A helical minibinder against the CRISPR protein Csm2

The starting design was an 88-residue minibinder that laid two helices across a mostly helical face of its target, the bacterial CRISPR system Cms protein Csm2.

The target sequence was: MHCTAGAVITKRRNSMGFYYDDAGNLRDGLLDKDAEQYAISFVNDREKQLNSNQLRRFYNECKSLERRFEFSCQQSNDEQSQEIAFLKVLPLLKMLKAKVSYATNPSNKKIPQSFAKWLNSSIDEVNNEQDFRAFLLSFEAVVGFCYGNGIAKVR

The starting binder sequence was: DEEEEEERIRAMLEAFGEMVELLKELKEELKEFRRRHRGESGGELRRFVQQLFREAVREMFREFREFMEEEEEEDEEDEEDEDEDEDR

The predicted pose of the binder on its target:
Amino acid sequence: MHCTAGAVITKRRNSMGFYYDDAGNLRDGLLDKDAEQYAISFVNDREKQLNSNQLRRFYNECKSLERRFEFSCQQSNDEQSQEIAFLKVLPLLKMLKAKVSYATNPSNKKIPQSFAKWLNSSIDEVNNEQDFRAFLLSFEAVVGFCYGNGIAKVR
Amino acid sequence: DEEEEEERIRAMLEAFGEMVELLKELKEELKEFRRRHRGESGGELRRFVQQLFREAVREMFREFREFMEEEEEEDEEDEEDEDEDEDR
């Protein structure tokens, strides 16, 4: 039985721990050690190796959301405007979870489960603007390490 | 064949269910937003939030349709193996 029927606990309103430490700095290892280890697991996945086209596809979607968010934030600096900008981007960011789920369809898997799991977990930890920016930085680091570790470029 | 079609339909229904849950989450966040900013513009805030939610629904459905169309194209490209790695 893999049905998880538990009540959905309110999403974390506190971003401490996953992206930021208690002092408000990016978590140690987020952009180097962890990102490198994830990238290695994606490009060397035993069942399905991540290729550069699929990586760029998902990363470019995230960059598109970043542009939407930044544009909205530049129109006003008050708290209400920043909350609205994040609320507009958040559902589209979470849509990536549905997209990766579809891309791991057993009958036509396009990406490794390791990448899908990492992306899902990373998105689940985004609860505010700061988390979203940290997520984007971590994804960018992963992209760099994927290329540094021989991601398949359509050989 | 029938198994591939069933799996595709199942994946589509799962993705649709996730969209519905995301909309519920957004609605709760918007209710909280209204509570935090309830004040001199309460009536206008309610209408604004309703409009923002409707816009999010439209965008999410459009993104889902476009994604499904892109998946059809990606299936063909993956089968061909990419040979355009642009190198100099």
């Amino acid at each position: 039985m893999h049905c998880t029927a538990g009540a959905v606990i309110t999403k974390r309103r506190n971003s401490m721990g996953f992206y930021y430490d208690d002092a408000g700095n990016l978590r140690d290892g987020l952009l180097d050690k962890d990102a490198e280890q994830y990238a290695i697991s994606f490009v060397n996945d035993r069942e399905k190796q991540l290729n550069s086209n699929q990586l760029r596809r998902f990363y470019n979607e995230c960059k598109s959301l970043e542009r939407r968010f930044e544009f909205s934030c530049q129109q006003s600096n008050d708290e209400q405007s920043q909350e609205i900008a994040f609320l507009k981007v958040l559902p589209l960011l979470k849509m990536l979870k549905a997209k990766v789920s579809y891309a791991t369809n057993p009958s036509n898997k396009k990406i490794p489960q390791s990448f899908a799991k990492w992306l899902n977990s990373s998105i689940d930890e985004v609860n505010n603007e700061q988390d979203f920016r940290a997520f984007l930085l971590s994804f960018e680091a992963v992209v760099g390490f994927c290329y540094g570790n021989g991601i398949a470029k359509v050989r | 064949d029938e198994e591939e079609e069933e799996e595709r339909i199942r994946a589509m229904l799962e993705a649709f269910g996730e969209m519905v849950e995301l909309l519920k989450e957004l609605k709760e966040e918007l209710k909280e937003f209204r509570r935090r900013h309830r004040g001199e513009s309460g009536g206008e805030l309610r209408r604004f939030v309703q409009q923002l939610f409707r816009e999010a629904v439209r965008e999410m459905f459009r993104e889902f349709r476009e994604f499904m169309e892109e998946e059809e194209e990606e299936d063909e490209e993956d089968e061909e193996d990419e040979d355009e790695d642009e190198d100099r």

The structures and the direction of every change in binding were computed, and no measurement confirmed them.

The binder's first helix ran from the target's Asn105 and Ser107, past Ala98 and Lys94, to Gln80 and Glu83. The second came back over the target's Ile84, Lys88, Arg68 and Lys99 toward Arg57 and Lys110. Both helices touched the target's Pro91, Met95 and Tyr102. A script chose the substitutions, and each design was built on and compared with the best one so far, which I will call the template.

The first design put alanine in place of both Met60 and Asp83 of the binder. Met60, on the second helix, had rested against the target's Pro91 and Met95, while Asp83, in a loop, had no lasting contact. Predicted binding was reduced. Ala60 kept only Met95, Ala83 found no partner, and the binder shifted on the target. The smaller side chain at 60 probably left a hydrophobic patch underfilled, although the two substitutions were not tested separately.

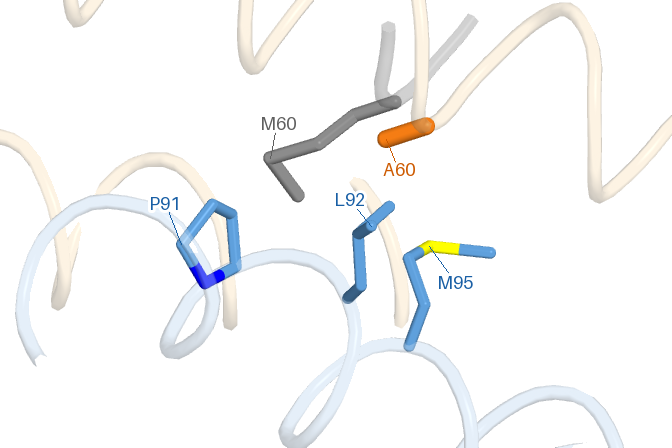
Alanine (orange) in place of binder Met60 (gray), with the target's Pro91, Leu92 and Met95 in blue. Only one of the repeated predictions is pictured each time, with dashes for its possible hydrogen bonds; the discussion ignores those that don't recur across predictions.

Next came proline in place of Glu25, a first-helix residue that had formed a salt bridge with the target's Lys94. This design was predicted to bind more weakly. Pro25 made no lasting contact with the target. Proline also lacks the backbone amide hydrogen that a helix relies on, so the cost may have come from disturbing the helix.

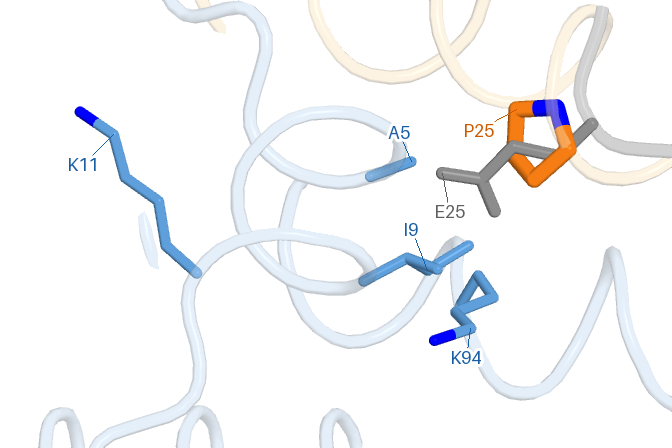
Proline in place of binder Glu25, with the target's Ala5, Ile9, Lys11 and Lys94.

Another design had serine in place of the binder's His37 and valine in place of its Asp83. His37 had touched the target's Gln80 and hydrogen-bonded to the target's Glu83, while the aspartate had no regular partner. Predicted binding was reduced. The binder could not be placed reliably on the target, so there were no new contacts to interpret. Losing the histidine's interactions was a plausible cause, but the valine could not be excluded.

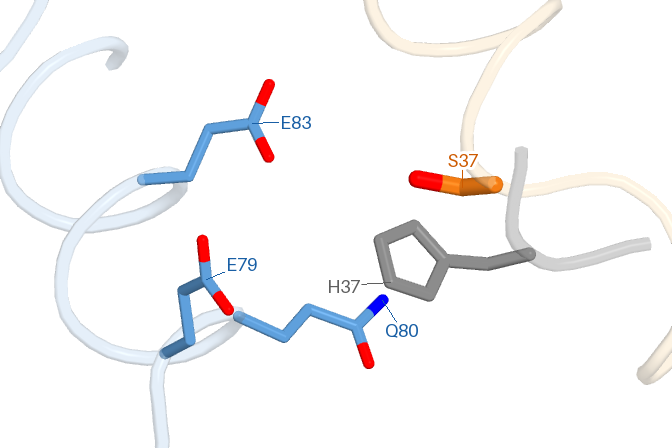
Serine in place of binder His37, with the target's Glu79, Gln80 and Glu83.

On the second helix, tryptophan went in place of Met68, which had lain against the target's Tyr102. Predicted binding was essentially unchanged. Trp68 met the same tyrosine, and its large ring apparently offered nothing beyond what methionine supplied.

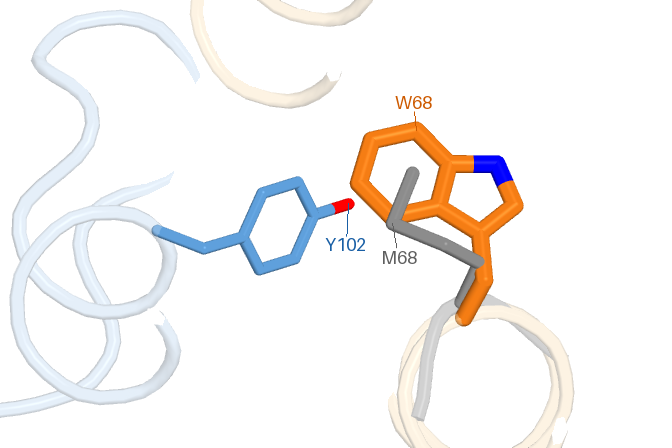
Tryptophan in place of binder Met68, with the target's Tyr102.

Farther along that helix, tryptophan was tried in place of Asp81, which had only grazed the target's Val154. The design was predicted to bind about as tightly as the template. Trp81 reached the target's Asn53, and binder Ala56 met target Pro91. However, binder Leu22 lost target Met95, and binder Arg36 came near the target's similarly charged Arg12. These gains and losses may have cancelled.

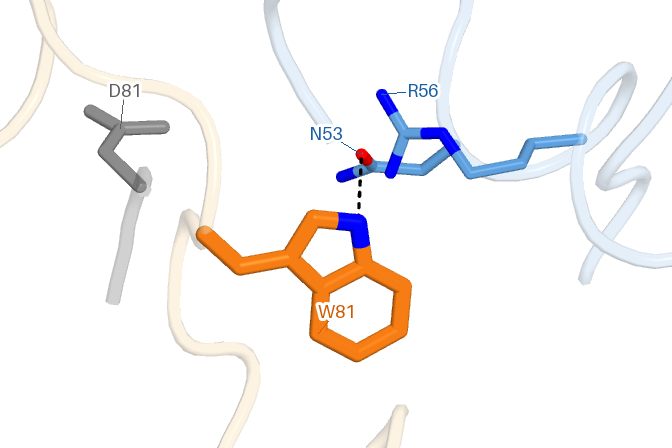
Tryptophan in place of binder Asp81, with the old binder laid onto the new pose and the target's Asn53 and Arg56 drawn.

Phenylalanine was then put in place of the same Asp81, with its glancing contact to target Val154. Predicted binding stayed about level. Phe81 had no settled partner, and binder Leu22 again lost target Met95. With two aromatic residues making so little difference, this position seemed peripheral.

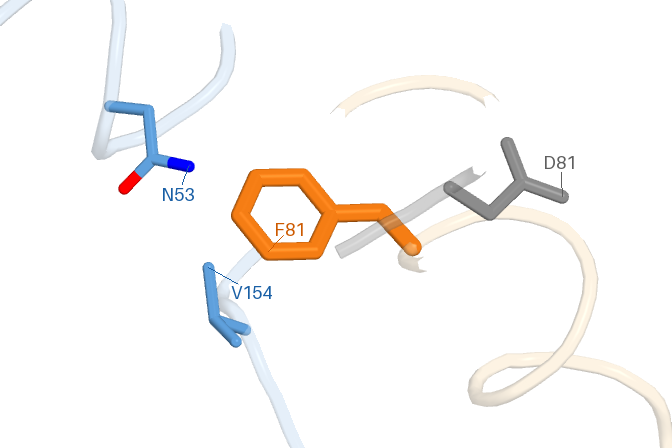
Phenylalanine in place of binder Asp81, with the target's Asn53 and Val154.

The next design combined isoleucine in place of Leu52 with methionine in place of Asp75, both on the second helix. Leu52 had leaned on the target's Lys88, and Asp75 had made a hydrogen bond to its Asn108 and a salt bridge with its Lys110. Predicted binding was about the same. Ile52 kept the contact with Lys88, whereas Met75 kept neither polar interaction. Those interactions were perhaps worth little at the edge of the site, where water competes for them, unless the isoleucine made up for their loss.

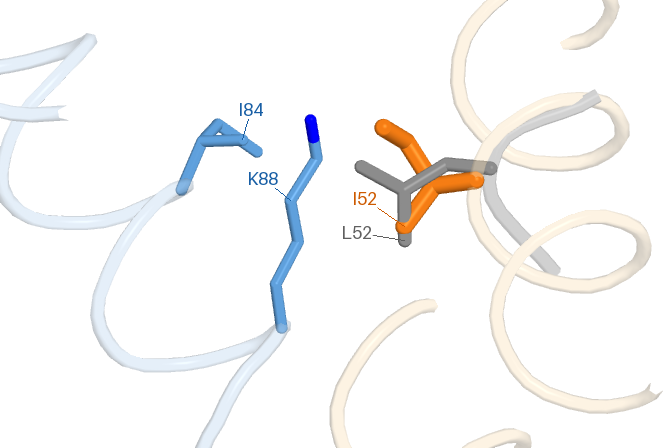
Isoleucine in place of binder Leu52, with the target's Ile84 and Lys88.

Then came aspartate in place of Phe67, whose ring had projected from the second helix to lie among the target's Arg57, Lys99 and Tyr102. This design was predicted to bind far more weakly, and no dependable arrangement of the complex emerged. An acid might seem to suit two basic neighbours, but arginine and lysine also have long hydrocarbon stems. Together with the tyrosine, these probably formed a seat for a large nonpolar ring that a small charged group could not fill.

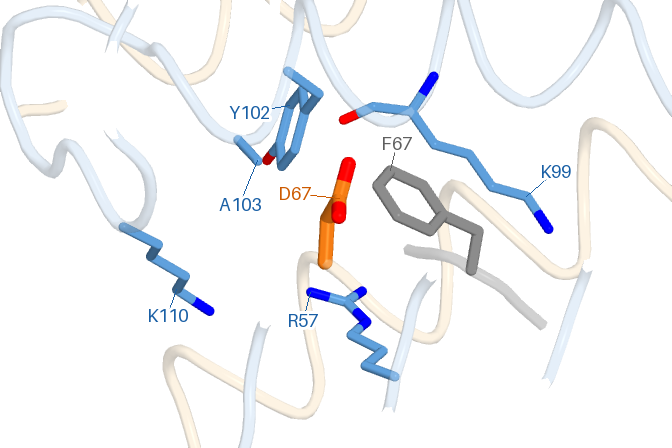
Aspartate in place of binder Phe67, with the variant laid onto the earlier design's pose and the target's Arg57, Lys99, Tyr102, Ala103 and Lys110 drawn.

One helical turn away, tyrosine went in place of Glu63, which had formed a salt bridge with the target's Lys99 while sitting near its negatively charged Glu61. Predicted binding was reduced. Tyr63 lay against the target's Met95 and Lys99, but the binder's Leu22, Met68 and Asp75 lost their respective contacts with the target's Met95, Tyr102 and Asn108. Removing the repulsion apparently did not repay the loss of the salt bridge and these other contacts.

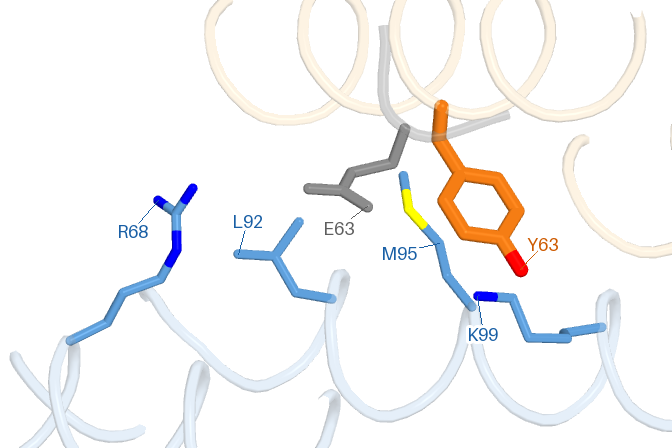
Tyrosine in place of binder Glu63, with the target's Arg68, Leu92, Met95 and Lys99.

Asparagine was next put in place of Glu59, the second-helix residue that had made a salt bridge with the target's Arg68. The design was predicted to bind more weakly. Asn59 only brushed the target's Leu92. Elsewhere the binder gained contacts, including a hydrogen bond from its Glu40 to target Gln80, but its Leu22 and Glu71 drew away from the target's Met95 and Tyr102. The likely cost was the missing negative charge near the arginine.

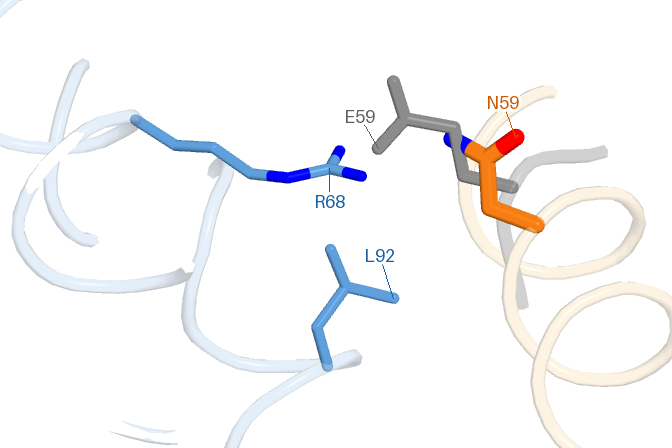
Asparagine in place of binder Glu59, with the target's Arg68 and Leu92.

Another design had phenylalanine in place of that same Glu59, the partner of target Arg68. Predicted binding was reduced here too. Phe59 settled against the target's Leu92, and the binder's Leu22 and Glu71 lost the same contacts as before. Neither a polar nor an aromatic neutral residue had matched glutamate, which again suggested a role for charge.

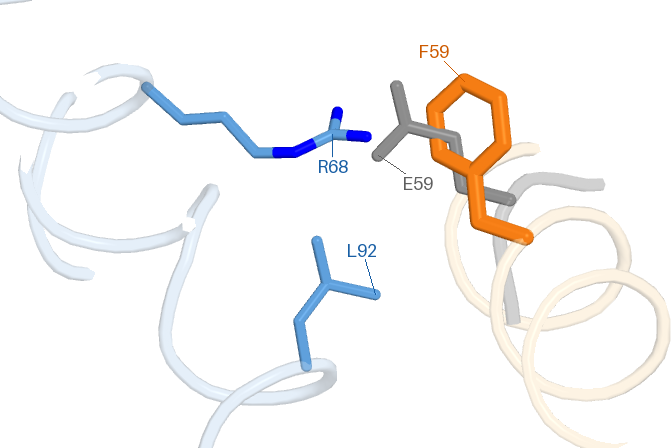
Phenylalanine in place of binder Glu59, with the target's Arg68 and Leu92.

Aspartate then went in place of both Glu25 and Glu59, shortening the binder's salt-bridge partners for the target's Lys94 and Arg68. Predicted binding was practically unchanged. Neither bridge survived: Asp25 had no regular contact and Asp59 touched the target's Leu92, while binder Phe67 picked up target Phe58. A nearby negative charge may therefore have been enough at 59, even without a direct bridge. The result also suggested that proline at 25 had cost more through its backbone than through the lost bridge.

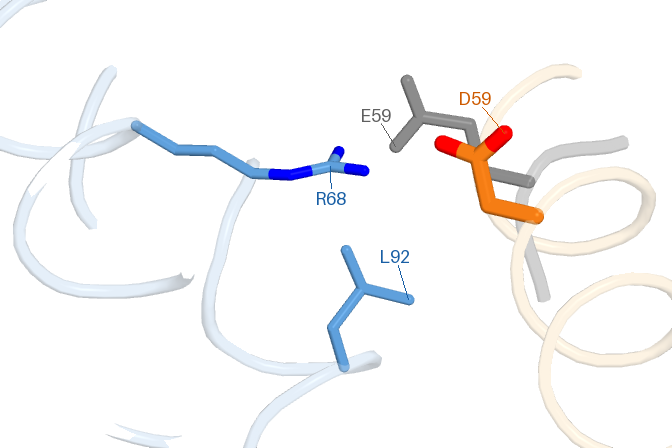
Aspartate in place of binder Glu59, with the target's Arg68 and Leu92.

With the starting design still the template, methionine was put in place of Ala15, a first-helix residue that had scarcely reached the target's Ala98. This design was predicted to bind more tightly and became the template. Met15 fitted against the target's Ala98 and Lys99. Its long, flexible, nonpolar side chain probably filled space that alanine had left open, while remaining well suited to a helix.

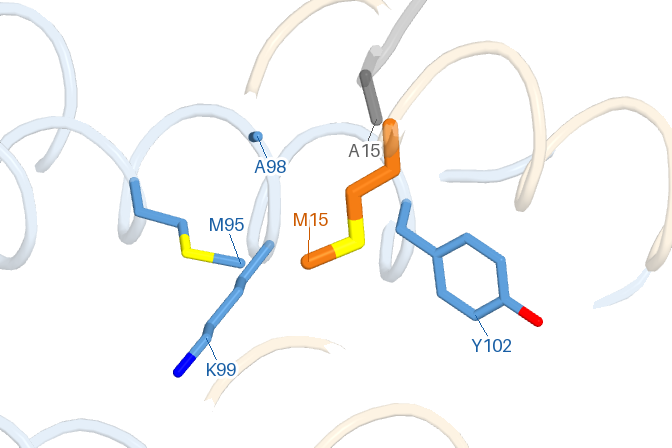
Methionine in place of binder Ala15, with the target's Met95, Ala98, Lys99 and Tyr102.

On the template carrying Met15, phenylalanine went in place of Glu32, which had sat on the first helix without a regular target partner. Predicted binding remained about the same. Phe32 did not engage the target either, so the added hydrophobic surface presumably had nothing to cover.

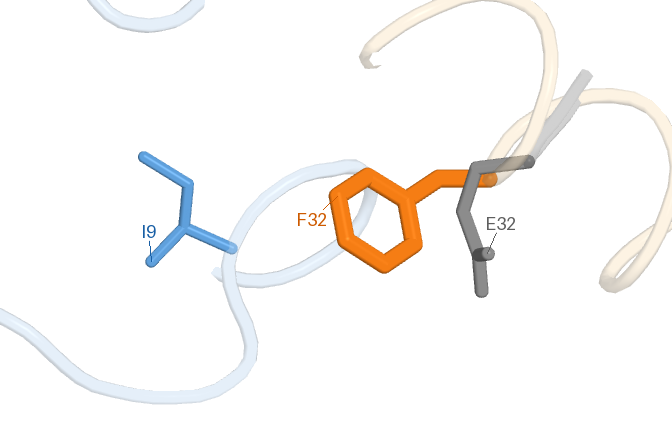
Phenylalanine in place of binder Glu32, with the target's Ile9.

Isoleucine was then tried in place of the binder's Met68, the neighbour of target Tyr102. The design was predicted to bind about as tightly as the template. Ile68 kept that contact, as tryptophan had, which suggested that hydrophobic side chains of quite different shapes could serve here.

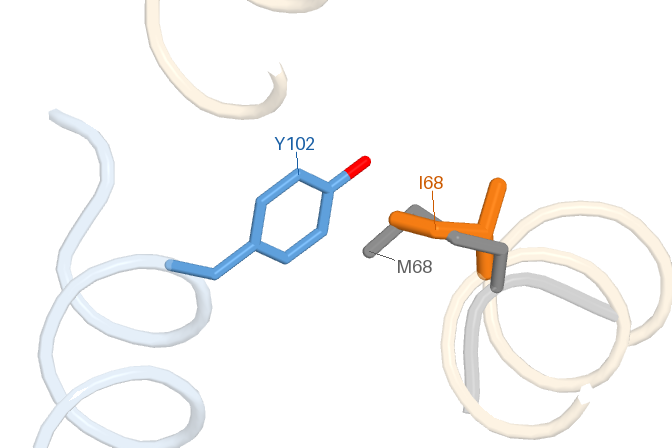
Isoleucine in place of binder Met68, with the target's Tyr102.

The next design paired tryptophan in place of binder Glu59 with serine in place of binder Phe67. The glutamate had bridged to the target's Arg68, and the phenylalanine had lain among its Arg57, Lys99 and Tyr102. Predicted binding was greatly reduced, and the binder's position on the target became uncertain. The resemblance to the aspartate result at 67 pointed to the missing ring, but neutral residues at 59 had also been costly, so both substitutions may have contributed.

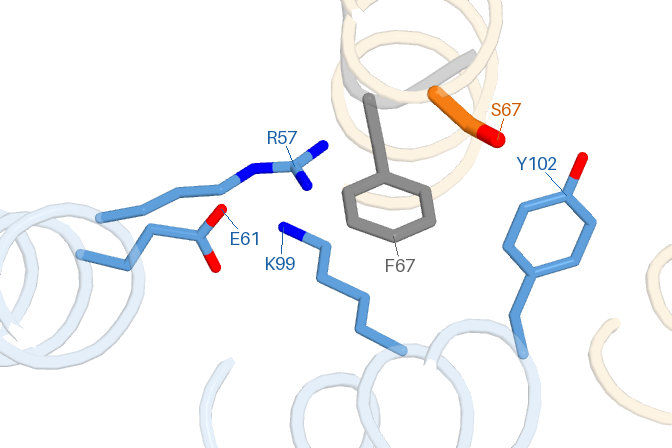
Serine in place of binder Phe67, with the variant laid onto the earlier design's pose and the target's Arg57, Glu61, Lys99 and Tyr102 drawn.

On the first helix, threonine in place of Leu26 was combined with tyrosine in place of Phe33. Leu26 had touched the target's Pro91, and Phe33 had covered its Gln80, Glu83, Ile84 and Leu87. Predicted binding was improved, and both substitutions joined Met15 in the template. Thr26 still met Pro91, while Tyr33 kept the ring's contacts and added a hydrogen bond to Gln80. Binder Glu29 also gained a salt bridge with target Lys94. Adding polar interactions while preserving the packing was a plausible explanation, though neither substitution could be credited alone.

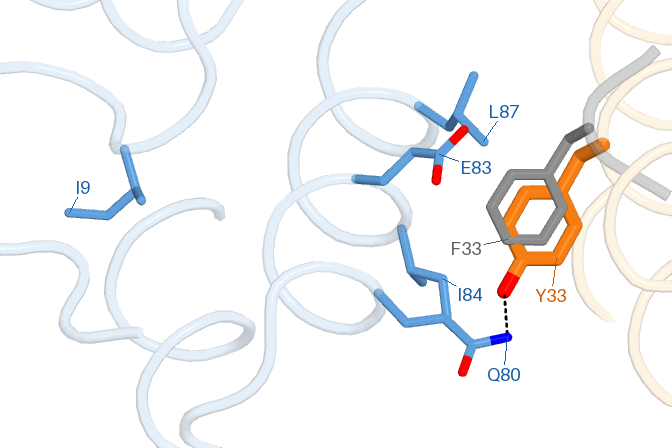
Tyrosine in place of binder Phe33, with the target's Ile9, Gln80, Glu83, Ile84 and Leu87.

Methionine then went in place of Glu18, which had rested on the target's Ala98 about a turn from the binder's Met15. This design was predicted to bind more tightly, and the substitution was kept. Met18 held on to Ala98 and extended to the target's Ser101. An uncharged, flexible side chain probably suited these small neutral residues better than a carboxylate, which is costly to withdraw from water.

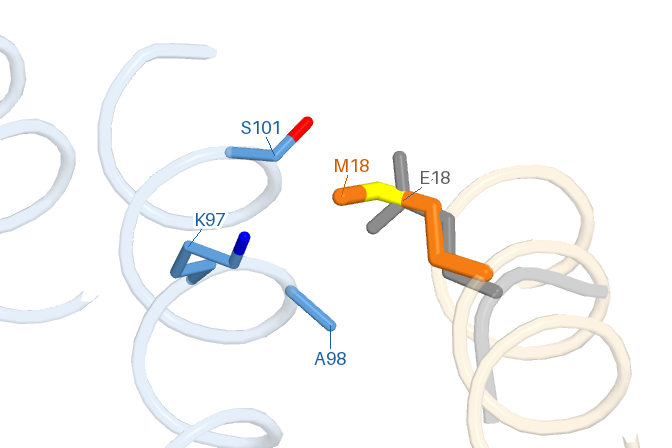
Methionine in place of binder Glu18, with the target's Lys97, Ala98 and Ser101.

That design was the best overall, and it was predicted to bind far more tightly than the starting design, with a confidently modelled interface. It carried methionine in place of Ala15 and Glu18, threonine in place of Leu26, and tyrosine in place of Phe33.

Its sequence was: DEEEEEERIRAMLEMFGMMVELLKETKEELKEYRRRHRGESGGELRRFVQQLFREAVREMFREFREFMEEEEEEDEEDEEDEDEDEDR

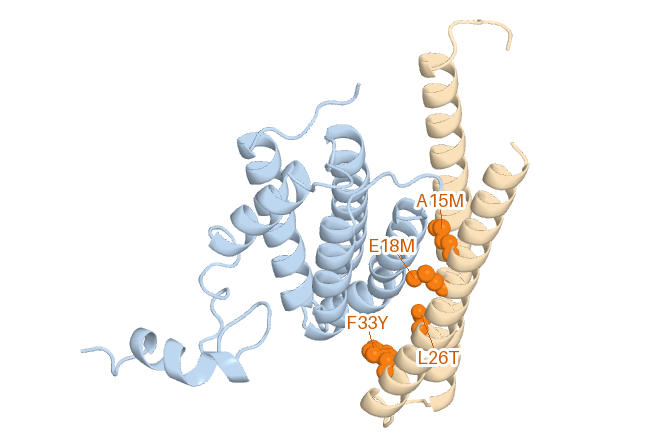
The whole final complex, with the target in pale blue, the binder in pale orange and the side chains that differ from the start as orange spheres.

So what did this target want from a binder? The predictions favored nonpolar cover along the target helix bearing Pro91, Met95, Ala98 and Tyr102. On the binder's second helix, that meant keeping the aromatic ring at 67 and probably a long hydrophobic side chain at 60. On its first helix, it meant methionines at 15 and 18 around the target's Ala98, and the pairing of threonine at 26 with a tyrosine at 33 that could both pack and hydrogen-bond. Beside these, the predictions favored acidic residues at binder positions 59 and 63, facing the target's Arg68 and Lys99.

Binder position 68 accepted each hydrophobic residue tried, and aromatic rings at 32 or 81 brought no predicted gain. The changes to avoid, by these predictions, were a small polar or charged residue at 67, loss of the negative charge at 59 or 63, proline within the first helix at 25 and, less certainly, shortening the side chains at 37 and 60.